The target is a glutaredoxin-like protein of the YruB family, and the sequence used here may represent one domain of it. Its binding site combines helical surface with neighbouring loops, and the binder set against it is a nanobody, numbered sequentially along its chain rather than by an antibody scheme. All structures and binding outcomes described here are computational predictions, not measurements.

Target sequence: MTESSVQNQASEISTVKVYSTPVCPYCQMAKDFLKKNNIAYQEIDVSKNEQSFQEMVQRSGQMGVPVLDVKGTIVVGFNRRAIAQLLDIQLDL

Starting nanobody: QVQLQESGGGLVQAGGSLRLSCAASGRGDEIETMGWFRQAPGTEREFVAAIMVDTDSQYYADSVKGRFTISIDKAKNTVYLQMNSLKPEDTAVYYCAAFIDDDKSESKQYWGQGTQVTVSS

The two are predicted to dock like this:
């Protein structure tokens, strides 16, 4: 094991993607929920990128936001319970 | 709720053109995006084209870019798909779809019953 191998292990991979637009209240609620629970995510603005919109539609079947990819599972809309279950987050009632 | 009625399908020779229409009734002023999907026998339903009502932003699958044009008549809540330079590979049932962002934190996409497009060689 060399120092080079340790440095190569430092790469970060996001396990959550949020397909969104700039003017989307439920997208903001989803992002706020993830931030509150210290979950890193990649935001994908589908209003600025044709390929991202097509990707979202192909993966979810839905032509609108939010759509989340939570560790490979597609969640349509801001479904707090489903997101929490997939991420092992304990919800307080 | 929302009802979608497609029309304009049919049989056409390769190289020909068809224009599909889809009229939305019900919650038409709540629709954010309208579009078209298609499904050939033995395949999954695939995205064709979409238009965002508020911005008129248009989106197309790579397989139809340059040949198909989506447009909307907002006063009639009716979306159109102009299909030019049709190929046998375009043969499918075409489904209209509409997306509404629901205030109850659940978004809903509605589907029409489909209209058959057959392109003969």
């Amino acid at each position: 094991m060399t120092e080079s191998s340790v440095q190569n292990q430092a790469s970060e991979i996001s396990t959550v993607k949020v397909y969104s637009t700039p003017v989307c209240p439920y997208c903001q609620m989803a992002k706020d929920f993830l931030k509150k629970n210290n979950i890193a995510y990649q935001e994908i603005d589908v209003s600025k990128n044709e390929q991202s919109f097509q990707e979202m539609v192909q993966r979810s079947g839905q032509m609108g936001v939010p759509v989340l990819d939570v560790k490979g599972t597609i969640v349509v809309g801001f479904n707090r319970r489903a997101i929490a279950q997939l991420l092992d987050i304990q919800l307080d009632l | 709720q929302v009802q979608l009625q497609e029309s304009g399908g049919g049989l056409v020779q390769a190289g020909g053109s068809l224009r599909l229409s889809c009229a939305a009734s019900g919650r038409g002023d709540e629709i954010e995006t309208m579009g078209w999907f298609r499904q050939a026998p033995g395949t999954e339903r695939e995205f064709v084209a979409a238009i965002m009502v508020d911005t008129d932003s248009q989106y197309y699958a790579d397989s139809v870019k340059g040949r198909f044009t989506i447009s909307i008549d907002k006063a009639k809540n009716t979306v159109y798909l102009q299909m030019n330079s049709l190929k046998p590979e375009d043969t499918a049932v075409y489904y209209c779809a509409a997306f509404i962002d629901d205030d109850k934190s659940e978004s809903k996409q509605y589907w029409g019953q489909g209209t058959q497009v057959t392109v003969s060689s």

In the starting model, the target's helical residues E50, F53 and V57 face the nanobody's framework and CDR2, with a salt bridge between target E50 and binder K65. The target loop from G61 to G64 meets CDR1 and CDR3, and its M63 lies against binder T33, F37, F99 and Q109. CDR3 also reaches target Y26. Each trial mutates the current lead, which is initially this starting design.

Carrying T55L in CDR2, the modelled complex appears more stable than the starting one. Threonine makes no steady contact with the target, whereas the longer, nonpolar leucine reaches target V23, plausibly shielding a small hydrophobic patch from water. Elsewhere, binder F47 meets target Q54, binder A97 meets target M63, and binder Y59 gains a hydrogen bond to the backbone of target V46, so the benefit may not be entirely local. The variant becomes the current lead.

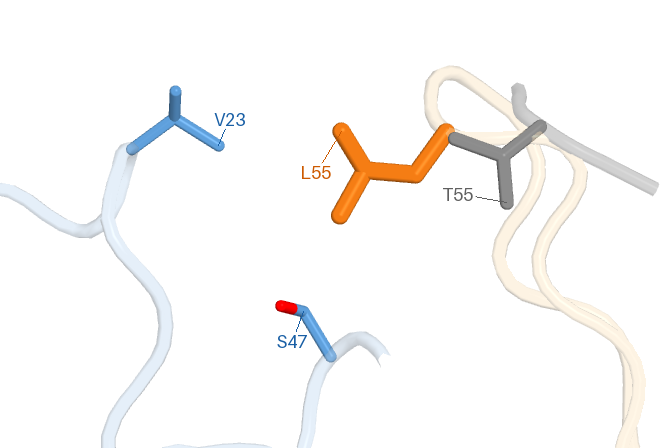
T55L near target V23 and S47, with the old side chain in gray, the new one in orange and target residues in blue. These views use one predicted model apiece and draw its polar contacts as dashes; the discussion ignores those that don't recur across predictions.

It seems from the prediction that Y59I, also in CDR2, is inconsequential for binding. Tyrosine rests against target E50 and F53 and hydrogen-bonds to the backbone of target V46 and S47. Isoleucine keeps the packing but cannot form those bonds, while binder M52 picks up a contact with target V46. Either the hydrogen bonds add little or the new contact compensates. The current lead retains tyrosine.

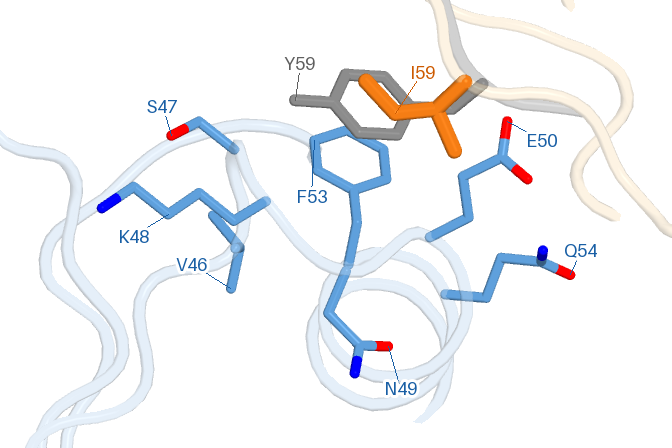
Y59I beside target V46, S47, E50 and F53.

According to the prediction, G35D in CDR1 makes the binder far worse at holding the target. Glycine only grazes target M63, and with aspartate no reliable bound arrangement emerges, so there are no new contacts to interpret. A reasonable inference is that the absence of a side chain leaves room for the methionine, while aspartate brings both bulk and charge into a nonpolar space. Glycine stays.

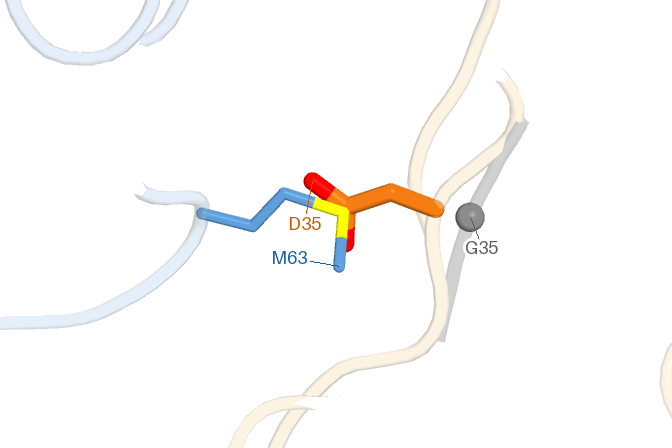
G35D near target M63, with the variant laid onto the earlier design's pose.

Versus the current lead, a variant combining F99N and Q109I in CDR3 is predicted to bind better. F99 lies against target Q62 and G64. Asparagine in its place hydrogen-bonds to Q62 and the backbone of M63, and contacts M63 and G64. Position 109 changes in the opposite direction, giving up glutamine's hydrogen bonds to the backbone of target G61 and M63 for an isoleucine that only brushes the loop. Binder E32 also gains contact with target G64 and a hydrogen bond to the backbone of target V65, while binder A97 loses M63. A small amide may suit the loop's exposed backbone, but neither mutation can be credited alone. Both are carried forward.

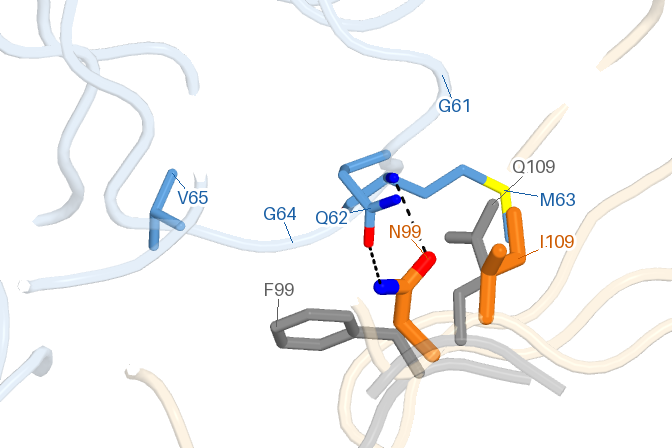
F99N and Q109I along the target loop from G61 to V65.

With N99S and K104G together in CDR3, the complex is predicted to weaken greatly. Serine loses asparagine's hydrogen bonds to target Q62 and M63 and stays only marginally in touch with M63 and G64, although binder A97 regains M63. Position 104 is peripheral in both forms, with lysine skimming target Y26 and glycine skimming target F78. The contacts point toward position 99, but this pair cannot separate the effects. Neither mutation is kept.

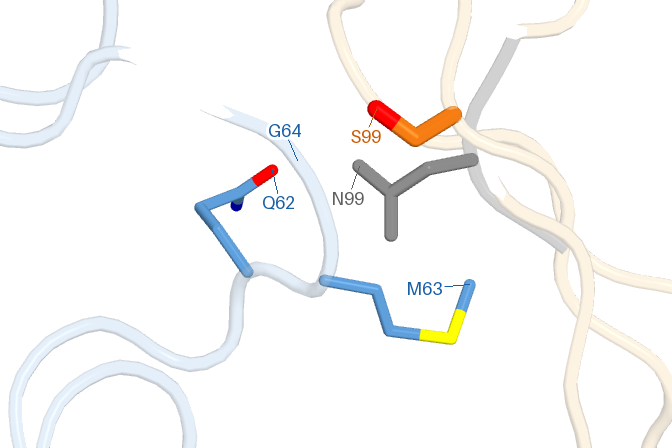
N99S beside target Q62, M63 and G64.

Carrying N99S alone, the modelled complex appears far less stable than the current lead. The same hydrogen bonds disappear, and the renewed contact between binder A97 and target M63 does not make up for the change. N99S is therefore sufficient for a large predicted loss without K104G. Serine is polar, but it is probably too short to bridge the target's Q62 side chain and M63 backbone. Asparagine remains.

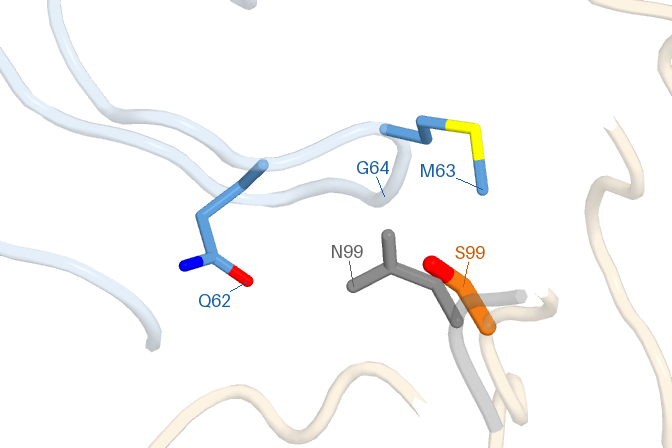
The single mutation N99S with target Q62, M63 and G64.

In the model, L55R seems strongly unfavorable to binding. Leucine in this CDR2 position now lies against both target T21 and V23, whereas arginine retains only T21. One lost contact hardly explains so large a change. Arginine also brings a long, charged side chain to a largely nonpolar spot without finding a salt bridge, which may be the greater cost. The current lead is unchanged.

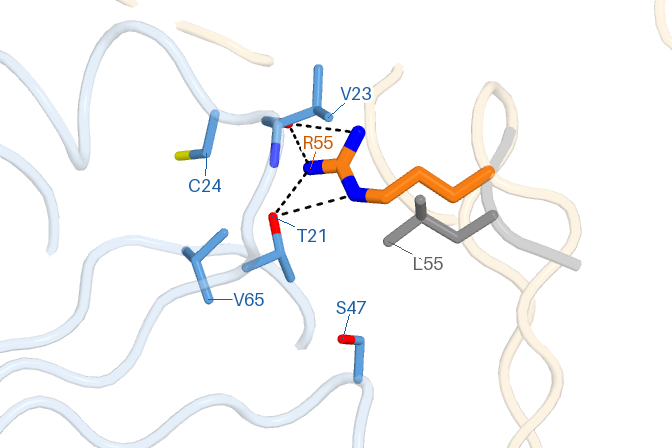
L55R near target T21, V23 and C24.

According to the prediction, S105G in CDR3 makes the binder no better or worse at holding the target. Serine is only loosely in touch with target G77 and F78, and glycine forms a backbone-to-backbone hydrogen bond with F78. Glycine's added flexibility may allow that bond while also making the loop more costly to order. The mutation is not adopted.

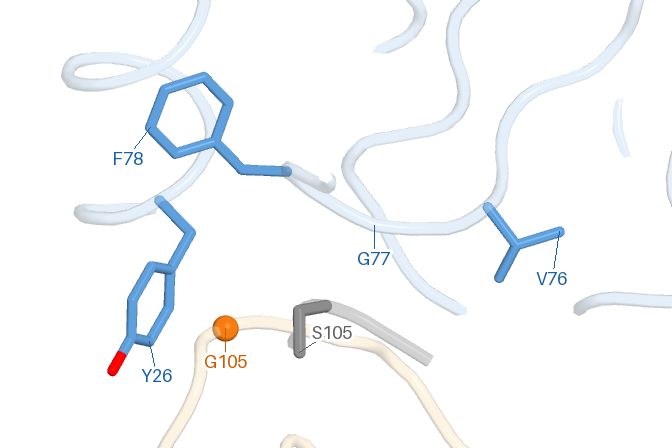
S105G near target Y26, G77 and F78.

Versus the current lead, the CDR1 variant E32Q is expected to bind better. Glutamate already contacts target G64 and hydrogen-bonds to the backbone of target V65. Glutamine preserves both interactions and adds packing against V65. The two side chains are almost the same size, so the gain plausibly comes from chemistry: a neutral amide is easier to withdraw from water than a carboxylate, and it can both donate and accept hydrogen bonds. E32Q joins the current lead.

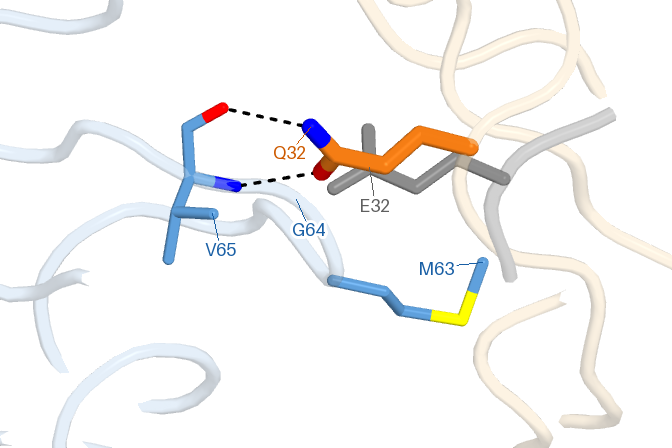
E32Q beside target M63, G64 and V65.

With S105G introduced into this updated design, the predicted complex stays about as stable as before. Here serine has no steady target contact, and glycine again makes the backbone hydrogen bond to target F78. An additional bond in a model evidently need not bring a net advantage. Serine is retained.

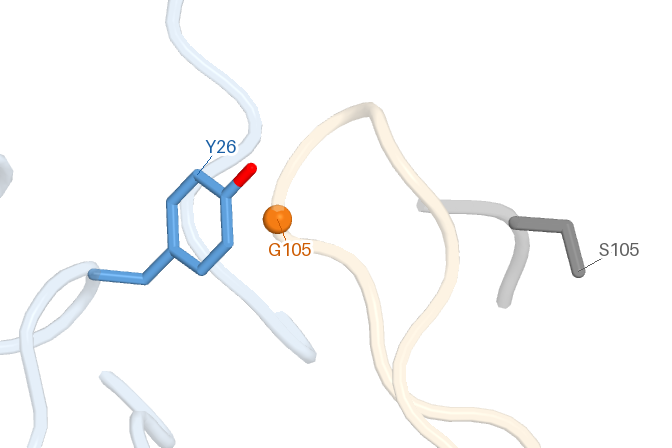
S105G near target Y26, with the old binder laid onto the new pose.

Carrying S107L in CDR3, the complex appears more stable in the prediction than the current lead. Serine makes no consistent contact, while leucine reaches target G64, V65 and the strand residue V76. Binder A50 also gains contact with target M63. Two valines and a glycine offer a nonpolar surface well suited to a branched aliphatic side chain, and covering it is the likely source of the gain. The mutation is carried forward.

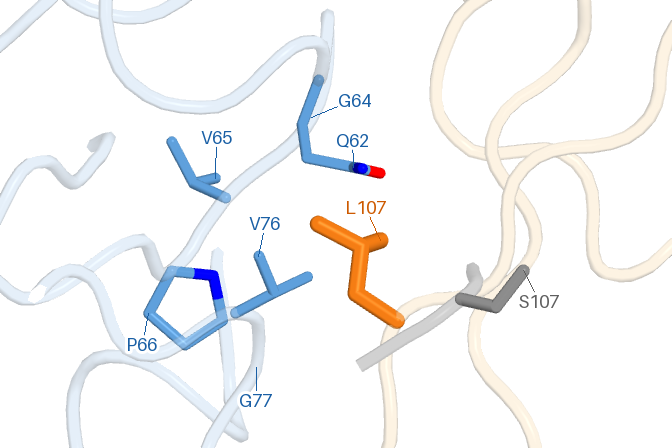
S107L near target G64, V65 and V76, with the old binder laid onto the new pose.

T33M in CDR1 seems, when modelled in the current lead, to be highly unfavorable to binding. Threonine both contacts target M63 and hydrogen-bonds to its backbone. Methionine keeps the contact and reaches target F53, but it has no hydroxyl to sustain the bond. Binder F47, M52 and L55 also lose their contacts with target Q54, F53 and T21, respectively. These scattered losses suggest that the larger side chain disturbs how the nanobody is seated. Threonine stays.

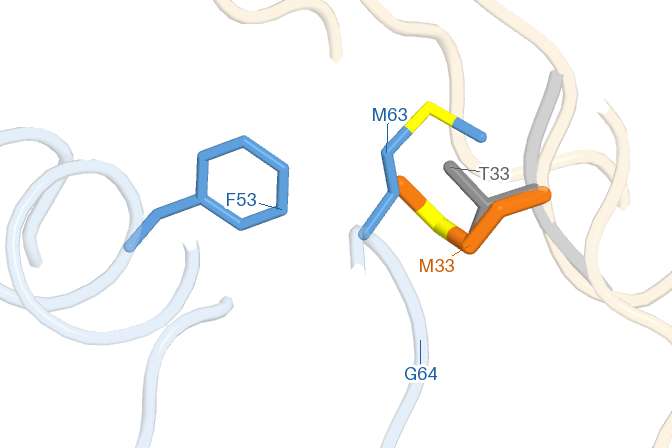
T33M with target F53, M63 and G64.

According to the prediction, A98M and N99L together in CDR3 make the binder much worse at holding the target. Position 98 only grazes target M63, whether alanine or methionine. Leucine at 99 preserves packing with target M63 and G64 but loses asparagine's hydrogen bonds to their backbone and to Q62. Binder F47 also loses target Q54. Leaving those polar groups unpartnered is a plausible cause, although a contribution from A98M cannot be excluded. The pair is discarded.

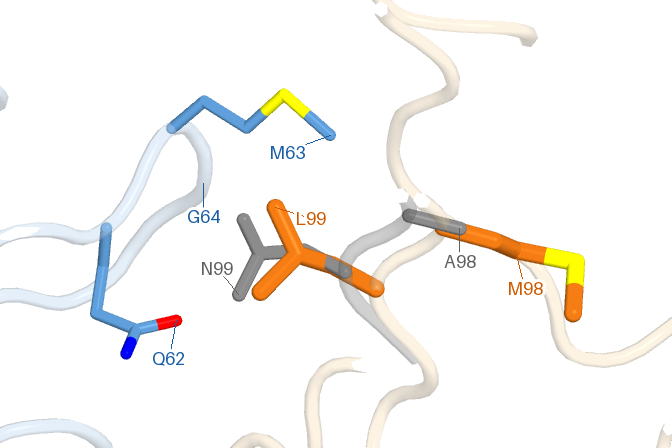
A98M and N99L beside target Q62, M63 and G64.

Versus the current lead, which now includes L107, the S105G variant is predicted to bind about equally well. In this setting serine contacts target Y26 and F78 and hydrogen-bonds to the F78 backbone through both its side chain and its main chain. Glycine keeps the main-chain bond and adds another from its backbone to Y26. Across the backgrounds tested, the serine side chain thus appears dispensable, though removing it brings no benefit and it is left in place.

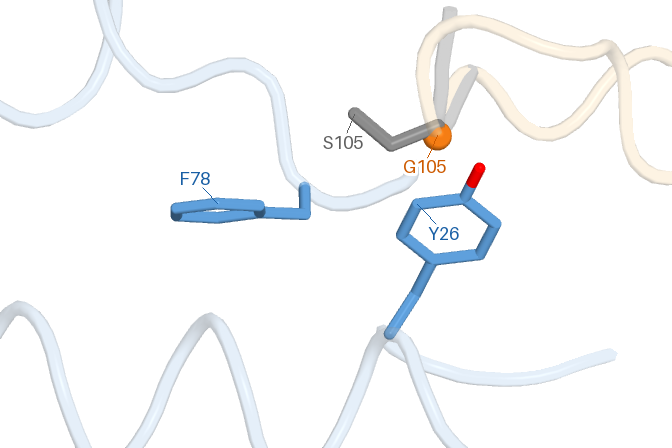
S105G with target Y26 and F78.

With L55V in CDR2, the complex is expected to hold together about as well as before. The shorter valine gives up target T21 and V23 and lies against target S47 instead. Meanwhile binder M52 meets target V46, binder S57 hydrogen-bonds to the backbone of target S47, and the backbone of binder D103 bonds to target Y26. These adjustments may offset the loss, and they suggest that contact with V23 is not essential. The current lead keeps leucine.

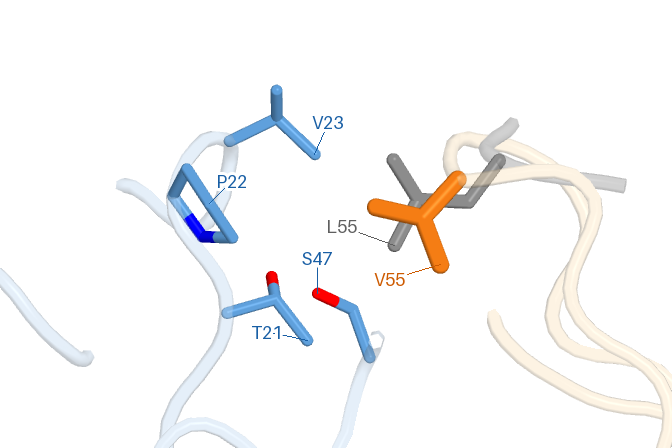
L55V near target T21, V23 and S47.

Carrying Q32R in CDR1 and I109W in CDR3, the modelled complex appears much less stable than the current lead. Arginine makes no steady contact, forfeiting glutamine's packing with target G64 and V65 and its bond to the V65 backbone. Tryptophan extends isoleucine's contact with target Q62 to M63, yet binder T33 and N99 both lose their hydrogen bonds to the M63 backbone, and N99 no longer rests against that residue. Either bulky substitution could be displacing the loop from its partners, and the trial does not distinguish them. Neither is retained.

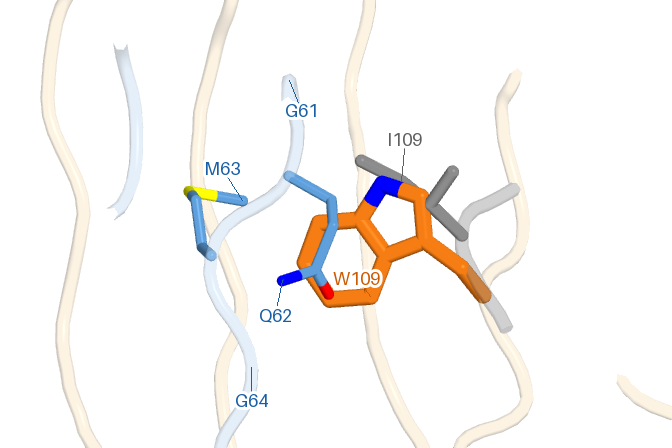
I109W beside the target loop from G61 to G64.

The prediction suggests that M52D in CDR2 is unfavorable to binding. Methionine lies against target T21 and F53, whereas aspartate only brushes T21. Binder Y59 trades its hydrogen bond to the backbone of target V46 for contact with target S47, and binder A97 gains target M63. A short, charged side chain is probably a poor substitute for methionine's flexible, nonpolar cover over the F53 ring. Methionine remains.

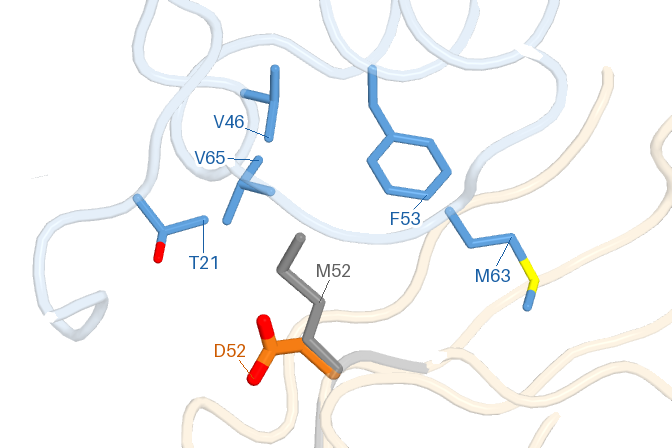
M52D near target T21, V46 and F53.

According to the prediction, N99D in CDR3 makes the binder worse at holding the target, though by less than serine did at this position. Aspartate has nearly the shape of asparagine and keeps the packing and backbone hydrogen bonds with target M63 and G64. It still touches target Q62 but no longer hydrogen-bonds to it. The loss of the amide's donor group, together with the cost of burying a charge, may account for the decline. Asparagine is kept.

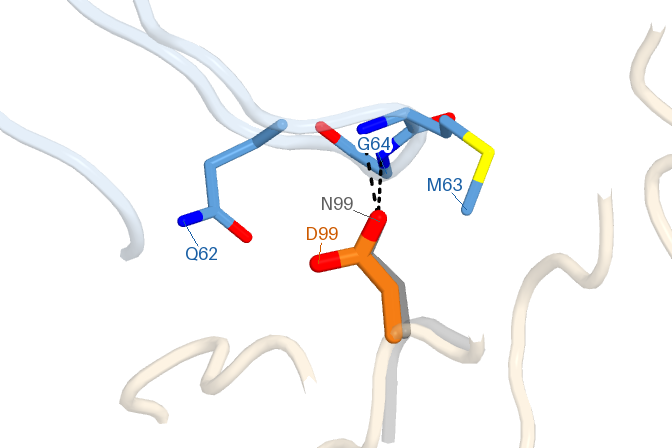
N99D beside target Q62, M63 and G64.

Versus the current lead, the CDR2 variant A50L is predicted to bind far worse. Alanine fits against target F53 and M63, and with leucine the model no longer settles on a dependable complex. Although both neighbours are hydrophobic, the space beside them probably accommodates little more than a methyl group. The mutation is not adopted.

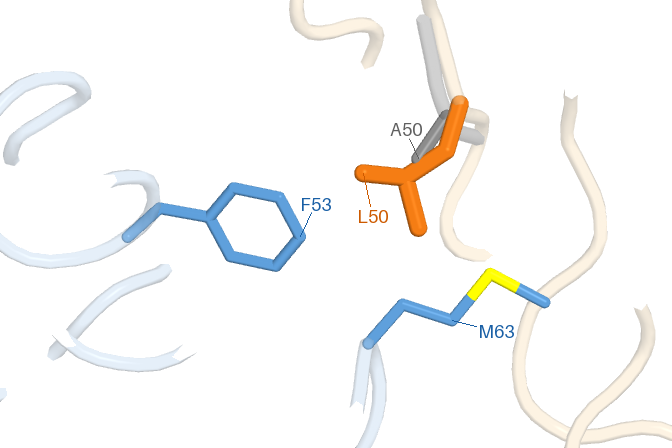
A50L near target F53 and M63.

The best design overall carries E32Q, T55L, F99N, S107L and Q109I. It is predicted to bind far better than the starting nanobody, and its interface is modelled with confidence.

Final nanobody: QVQLQESGGGLVQAGGSLRLSCAASGRGDEIQTMGWFRQAPGTEREFVAAIMVDLDSQYYADSVKGRFTISIDKAKNTVYLQMNSLKPEDTAVYYCAANIDDDKSELKIYWGQGTQVTVSS

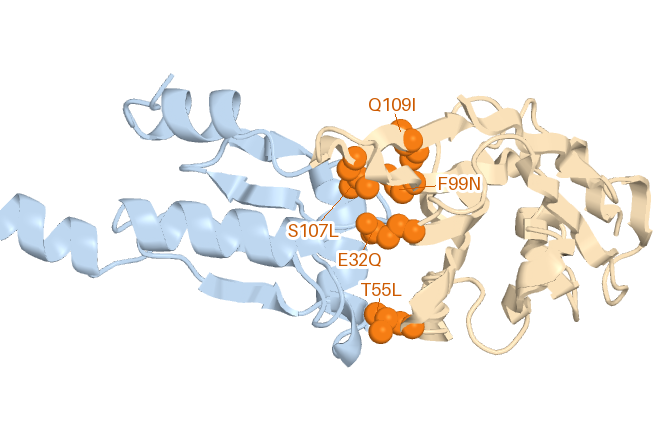
The whole final complex, with the target in pale blue, the binder in pale orange and the side chains that differ from the start as orange spheres.

For this target, the predictions favor a binder that pairs the loop from Q62 to V65 with neutral hydrogen-bonding side chains. Threonine at binder position 33 engages the M63 backbone, glutamine at 32 engages the V65 backbone, and asparagine at 99 links Q62, M63 and G64. At 99, both a shorter polar residue and an acidic one of similar shape are disfavored.

Around this polar core, the models favor nonpolar contacts of suitable size: leucine at binder position 107 over target V65 and V76, methionine at 52 over target F53, and leucine or valine at 55. Binder F37 and F47 cover target V57, and binder K65 pairs with target E50, although these residues were not varied. Position 59 tolerates tyrosine or isoleucine, and 105 serine or glycine. The predictions argue against added bulk near target F53 and M63, where binder T33, G35 and A50 appear best left small, and against unpartnered charges at binder positions 32, 35, 52, 55 and 99.